# Substitutions in a nanobody against a two-component response regulator

The target is a two-component response regulator from the Rhizobium/Agrobacterium group: MNVLVLEDDVLLAMDVEDYLIEQGHQVVGPFARIPQALAAIREGRIDGAILDLNLNGELSFPVIEALQERGIPLIVCSGYAELPELKATLAGLPLIAKPWNPQKMSMLMDEHFPALPERRAASN

The starting binder is a 122-residue nanobody: DVQLVESGGGLVQPGGSLRLSCAASGFTSSIAALGWFRQAPGKEREFIGAIILALGLPWYAYSEKGRFTISRDNSKNTLYLQMNSLRPEDTAVYYCAAFEELLSIASDAKYWGQGTLVTVSS

This is the structural model for those sequences.
């Protein structure tokens, strides 16, 4: 599955990338900036997205809207201080608090992203 | 009672910079964001960007491409639009606006200022 990653913290971006590769996904990015993510979405090869809500003091709303317009499932990573203020605006979106953990991320991806082919029973 | 008054418009040469101000007053607790729109002659109004009052975090329309910056003076209820590298196509009336809802520019702003004219001409 092609998963877009939008995260401005290099170490967190690498952790998410490593996690996704270990789960059998291909990573689009990671991108640190909104215009790069928007350009990748316009290329039309994104199956899911994991994105930070706050990128260097700018909200990722344009990316969220672009993904929603295309019906691409997404998970939003948010700092603790941002969640109470934006809860109503982000209602209905899968949210994970930073610092994320692999168990929570796996549960959200299983619930909201398409199943991987190898996740199905191995059979012929 | 919500009042928005723009200022700082004028004539500027291509490549120049200009800073617009919006004095805001009369807010109710239902106002979530302040933002900027513009309308060129014969065109529809175009969203530029906005800032969430509670967080002080901005977002921008994709077409802005990093030349414009929105900021706010928390102590004075003043919204700013810094415009750099101005081009003739930036000529428009610029409007300050107040929003009760976020996400989707299809949601019209609730309150509008009178506008300030920016002319970019060589």
């Amino acid at each position: 599955m092609n998963v877009l990653v939008l995260e401005d913290d290099v170490l967190l971006a690498m952790d998410v990338e490593d996690y996704l590769i270990e789960q059998g996904h291909q990573v689009v990015g990671p991108f640190a900036r909104i215009p790069q993510a928007l350009a990748a979405i316009r290329e039309g090869r994104i199956d899911g997205a994991i994105l930070d809500l706050n990128l260097n003091g700018e909200l990722s709303f344009p990316v969220i809207e672009a993904l929603q317009e295309r019906g691409i499932p997404l998970i939003v990573c948010s700092g603790y201080a941002e969640l109470p203020e934006l809860k109503a605006t982000l209602a209905g979106l899968p949210l994970i608090a930073k610092p994320w953990n692999p168990q929570k991320m796996s549960m959200l991806m299983d619930e909201h992203f398409p199943a991987l082919p190898e996740r199905r029973a191995a059979s012929n | 009672d919500v009042q928005l008054v723009e200022s700082g418009g004028g004539l500027v040469q291509p490549g120049g910079s200009l800073r617009l101000s919006c004095a805001a007053s009369g807010f109710t607790s239902s106002i979530a964001a302040l933002g900027w729109f513009r309308q060129a002659p014969g065109k529809e109004r175009e969203f530029i960007g906005a800032i969430i009052l509670a967080l002080g975090l901005p977002w921008y329309a994709y077409s802005e491409k990093g030349r414009f910056t929105i900021s706010r003076d928390n102590s004075k209820n003043t919204l700013y639009l810094q415009m750099n590298s101005l081009r003739p196509e930036d000529t428009a009336v610029y409007y300050c606006a107040a929003f009760e809802e976020l996400l989707s520019i299809a949601s019209d702003a609730k309150y509008w200022g009178q506008g300030t004219l920016v002319t970019v001409s060589s």

The site combines a target loop, including N54, G57, E58 and L59, with helices carrying F61, I64, E65, E85, L86 and T89. Initially, the binder's CDR2 lies against the loop and target F61, E85 and L86, while CDR3 meets target F61 and T89. Numbering is sequential along each chain.

All structures and effects of substitutions here are computed, not measured.

## 1. L55->W and L102->N

Would L55->W with L102->N be a predicted gain or loss for binding? A loss.

In the starting design, our first incumbent, CDR2's L55 rests against target E85 and L86, and CDR3's L102 against target T89. The mutant cannot be placed reliably. Tryptophan may crowd its site, or asparagine may sacrifice nonpolar contact, but the two effects cannot be separated.

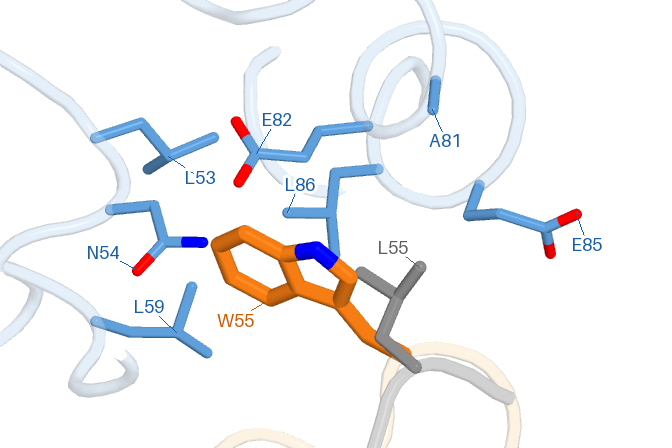
L55->W is overlaid on the earlier pose near target E85 and L86, with the old side chain gray, the new one orange and target residues blue. Throughout, dashed lines are the polar contacts of just the one model drawn; the text follows the consensus of the predictions, so the two can differ.

## 2. L57->V

Is the L57->V mutant predicted to bind better than, worse than or the same as the incumbent? Worse.

CDR2's L57 nestles against target N54, G57 and L59, whereas the mutant has no dependable pose. Valine is also hydrophobic but is shorter and branches nearer the backbone, suggesting that reach and shape matter here.

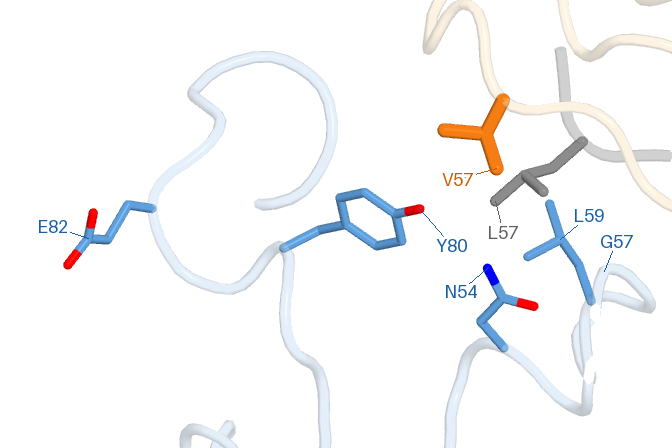
L57->V is shown with target N54, G57 and L59.

## 3. A54->S

Is the A54->S mutant expected to bind more tightly than the incumbent? Yes, more tightly.

A54 in CDR2 only grazes target E85. Serine adds a hydroxyl that hydrogen-bonds to this glutamate, which plausibly explains the gain at little cost in bulk. S54 is carried forward.

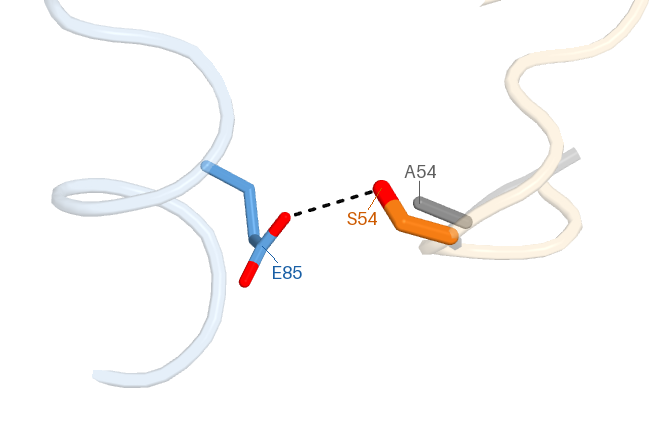
A54->S is shown beside target E85.

## 4. A32->K and P58->T

What is the expected binding outcome of A32->K with P58->T? Likely impaired relative to the incumbent.

Neither residue at CDR1 position 32 makes lasting target contact. In CDR2, P58 forms a backbone hydrogen bond with target L59; threonine keeps it and adds hydrogen bonding to the backbone of target G57. These contacts do not explain the loss, and neither substitution is kept.

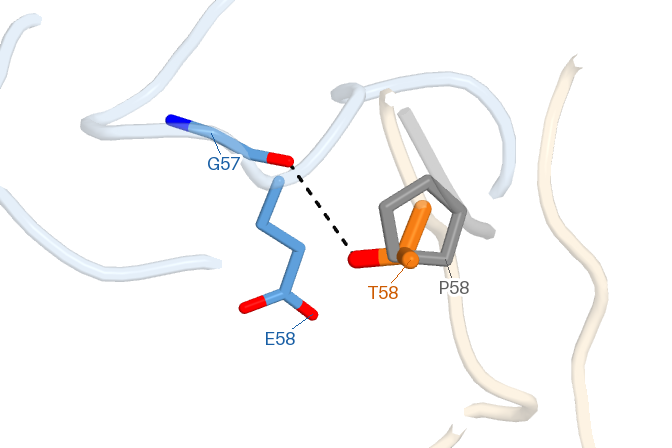
P58->T is shown with target G57 and E58.

## 5. I52->L and P58->T

Would I52->L with P58->T be a gain or a loss for modelled binding? A gain.

CDR2's L52 contacts target L59 and L86, as isoleucine does. T58, which has the backbone NH that proline lacks, pairs with the backbones of both target G57 and L59. Elsewhere, binder Y62 gains a hydrogen bond to target R42, and binder L55 leaves target L86.

The extra backbone pairing may help, but it also appears in mutant 4, so neither substitution earns sole credit. Both join the incumbent.

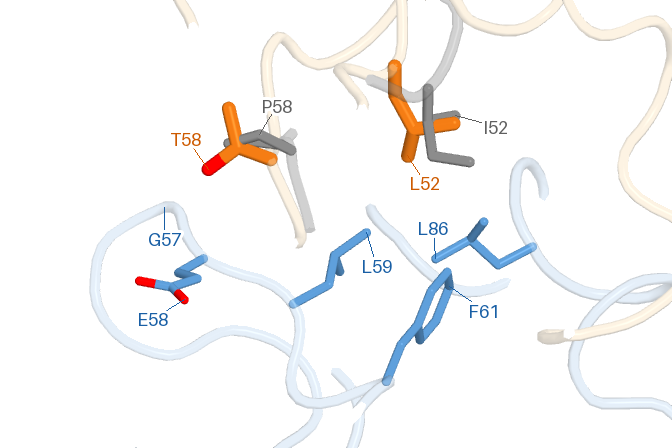
I52->L and P58->T are shown with target G57, E58, L59, F61 and L86.

## 6. I105->Q

Is predicted binding better, worse or the same with I105->Q? Worse.

The incumbent's I105, in CDR3, sits against target F61, I64, E65 and L90. Glutamine merely brushes E65. Its polar amide seems a poor match for this largely hydrophobic patch.

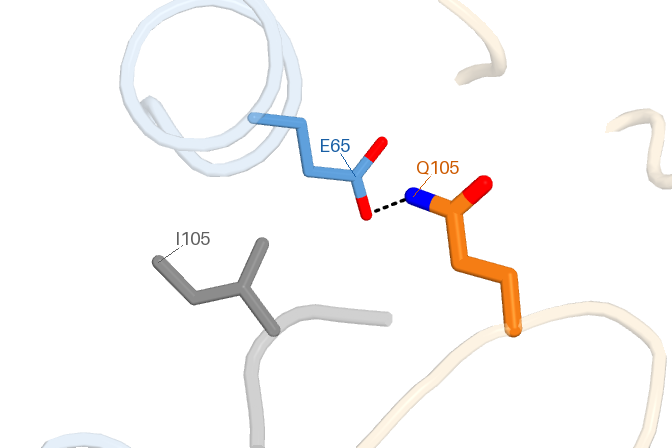
I105->Q is shown near target E65, with the old binder overlaid on the new pose.

## 7. L52->D and L57->G

Do L52->D and L57->G make for tighter predicted binding? No, much weaker.

Binder L52 covers target L59 and L86, while binder L57 covers target N54, G57 and L59. The mutant's placement is uncertain. A charge beside hydrophobic residues and the removal of a packing side chain could both be costly, though their shares are unknown.

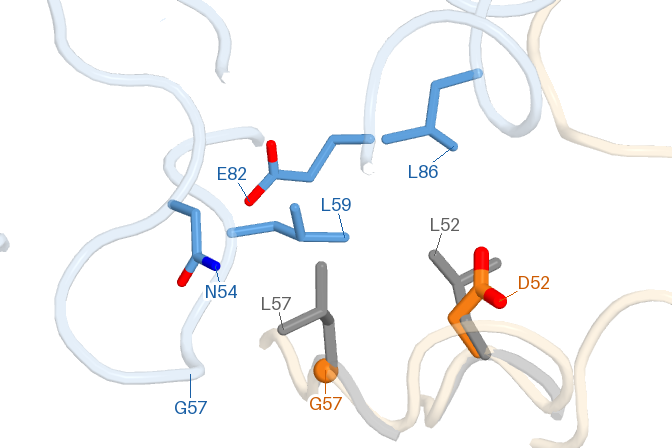
L52->D and L57->G are overlaid on the earlier pose near target N54, G57, L59 and L86.

## 8. I105->P and A106->V

What should we expect for binding from I105->P with A106->V? It is likely impaired.

Proline retains only target F61 from the patch that binder I105 covers. Next door, valine loses alanine's light touch on target E65, and binder L102 stops packing against target T89. Proline may both cover less surface and reshape CDR3, although valine could contribute too.

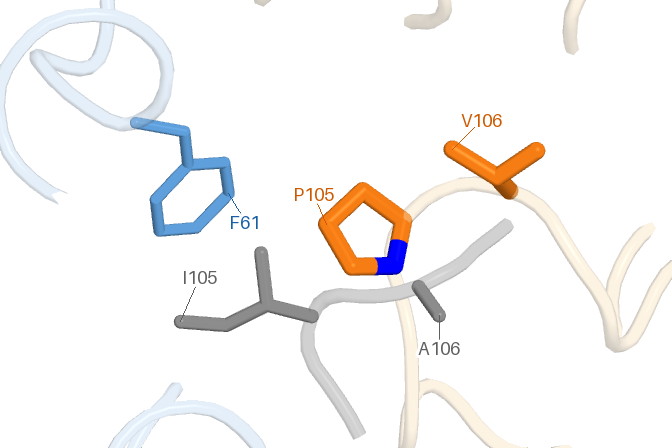
I105->P and A106->V are shown near target F61, with the old binder overlaid on the new pose.

## 9. S107->R

Would S107->R be a predicted gain or loss for binding? A loss.

Neither side chain at this CDR3 position consistently reaches the target, yet nearby contacts shift. Binder I105 loses target F61 and I64, and binder L102 loses a backbone hydrogen bond to target T89. Binder L102 and L103 instead meet target F61, with L103 also meeting target T89. The cost appears indirect, arising from a rearranged loop.

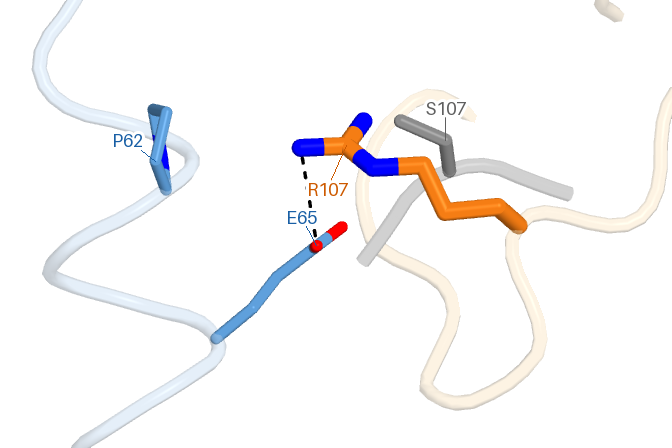
S107->R is shown near target P62 and E65, with the old binder overlaid on the new pose.

## 10. S54->K and T58->W

Is the mutant with S54->K and T58->W predicted to bind better, worse or the same? Better.

Binder W58 preserves the backbone pairing with target G57 and L59 and adds packing against target G57 and E58. Binder K54 only skims target E85, giving up serine's hydrogen bond, and the bond from binder Y62 to target R42 also disappears. The broad indole surface may outweigh these losses, though this pair alone cannot show it. Both substitutions are carried forward.

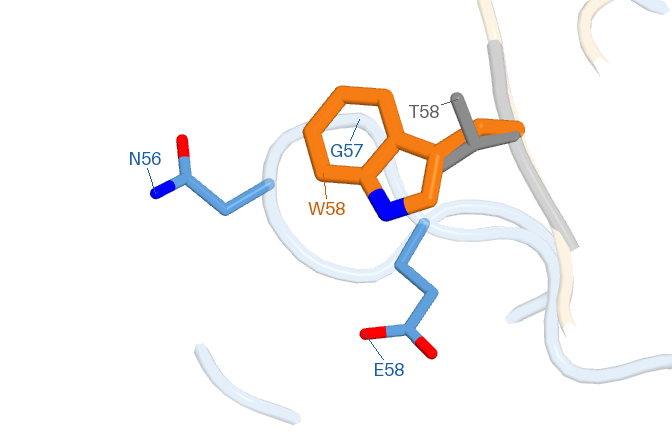
T58->W is shown with target N56, G57 and E58.

## 11. S104->E and A106->R

With S104->E and A106->R, is the nanobody expected to bind more tightly? No, far less tightly.

In CDR3, R106 turns alanine's faint contact with target E65 into a salt bridge, while E104 loses serine's slight contact with target T89. Binder L102 loses its backbone hydrogen bonds to target T89, and binder W58 its packing on target E58. Binder L55, W59 and L103 gain contacts with target L86, T89 and A88, respectively. These additions and the salt bridge apparently cannot repay the disruption, which either substitution might cause.

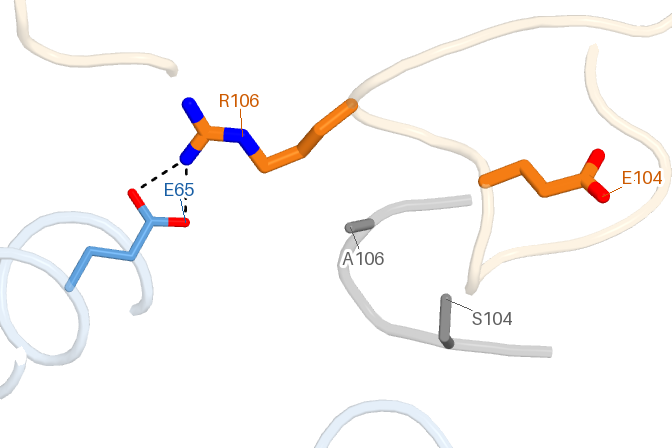
S104->E and A106->R are shown near target E65, with the old binder overlaid on the new pose.

## 12. W58->T

What is the expected binding outcome of W58->T? Likely impaired relative to the incumbent.

Threonine keeps the backbone bonds with target G57 and L59 but loses the packing against target G57 and E58. Because binder K54 stays, this reversal isolates position 58 and supports the inference that tryptophan's packing helps in mutant 10.

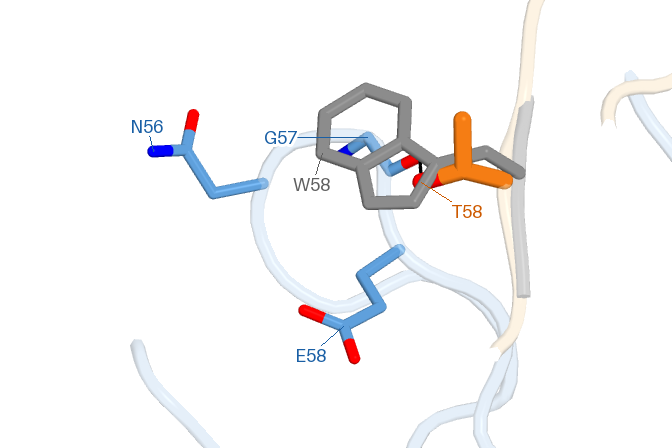
W58->T is shown with target N56, G57 and E58.

## 13. L52->I and K54->H

Would L52->I with K54->H be a gain or a loss for computed binding? A large loss.

Binder I52 holds target L59 but loses L86, which binder L55 picks up. Histidine, like lysine, scarcely reaches target E85. Over in CDR3, L102 loses its backbone pairing with target T89. The binder may be sitting differently, but neither substitution is isolated, and isoleucine does reach target L86 in the starting design.

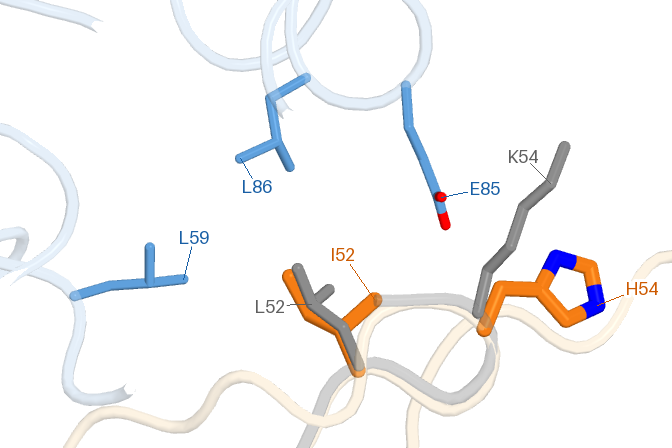
L52->I and K54->H are shown with target L59, E85 and L86.

## 14. L102->Q

Is predicted binding better, worse or the same with L102->Q? Worse.

Binder L102 both leans on target T89 and hydrogen-bonds to it through the backbone. Glutamine lies against target A88 instead. Binder L103 takes up contact with T89, while binder I105 loses target I64. Leucine's nonpolar side chain may therefore help hold CDR3 in register.

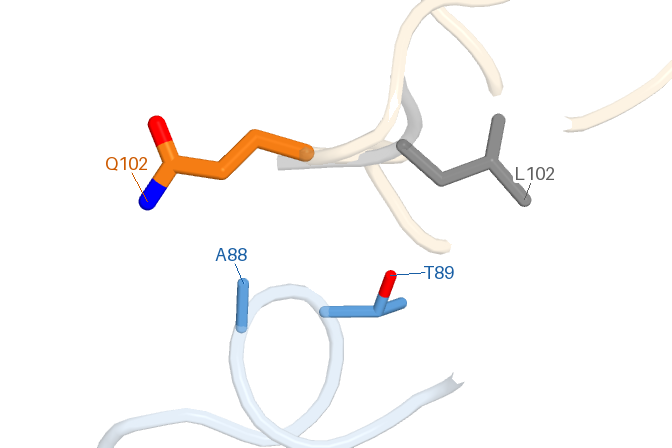
L102->Q is shown with target A88 and T89.

## 15. I105->S

Is the I105->S mutant predicted to bind more tightly than the incumbent? No, less tightly.

Binder I105 packs against target F61, I64 and E65, while serine makes no persistent contact. Together with the glutamine and proline mutants, this suggests that the patch favors a sizeable hydrophobic side chain.

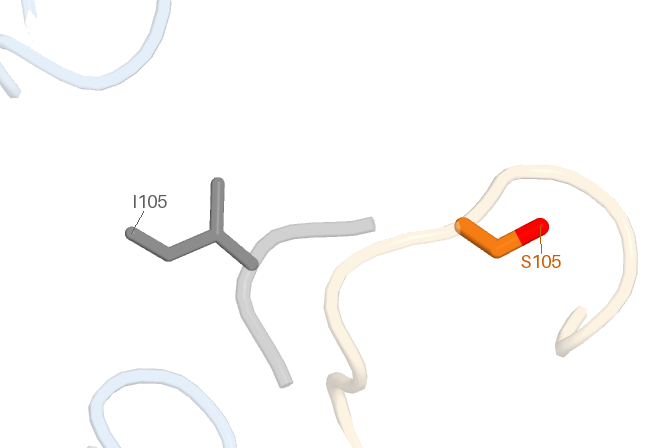
I105->S is shown with the old binder overlaid on the new pose and no target residue near enough to draw.

## The resulting design

The best design overall is mutant 10, which carries I52->L, A54->K and P58->W relative to the start and is predicted to bind far better, with a confidently modelled interface.

Its sequence is: DVQLVESGGGLVQPGGSLRLSCAASGFTSSIAALGWFRQAPGKEREFIGAILLKLGLWWYAYSEKGRFTISRDNSKNTLYLQMNSLRPEDTAVYYCAAFEELLSIASDAKYWGQGTLVTVSS

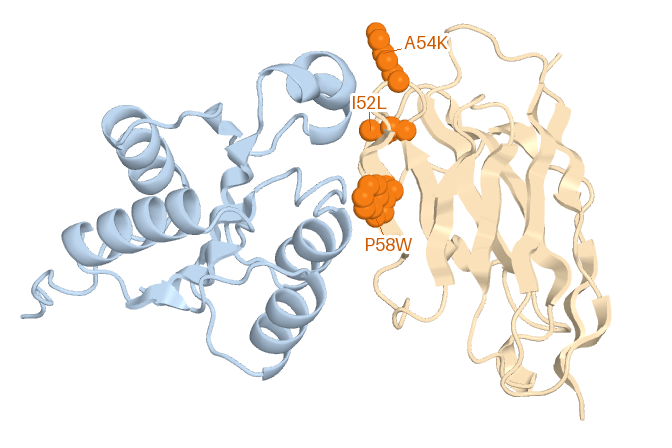
The whole complex shows the target in pale blue, the binder in pale orange and the side chains that differ from the start as orange spheres.

## What this target wants

In CDR2, the predictions favor leucines at 52 and 57 around target L59, and tryptophan at 58, which combines backbone pairing along the target loop with packing on G57 and E58. Binder L55, W59 and framework Y62 add contacts with target E85, F61 and L38, respectively. Binder position 54 is less settled: serine beats alanine, but lysine has no demonstrated benefit of its own.

In CDR3, they favor leucine at 102 against target T89, with its backbone hydrogen bonds intact, and isoleucine at 105 against target F61, I64 and E65. They disfavor shortening the aliphatic contact residues or making them polar. They also disfavor the charged substitutions tried around binder I105, which accompany shifts in CDR3's contacts even when a new salt bridge forms.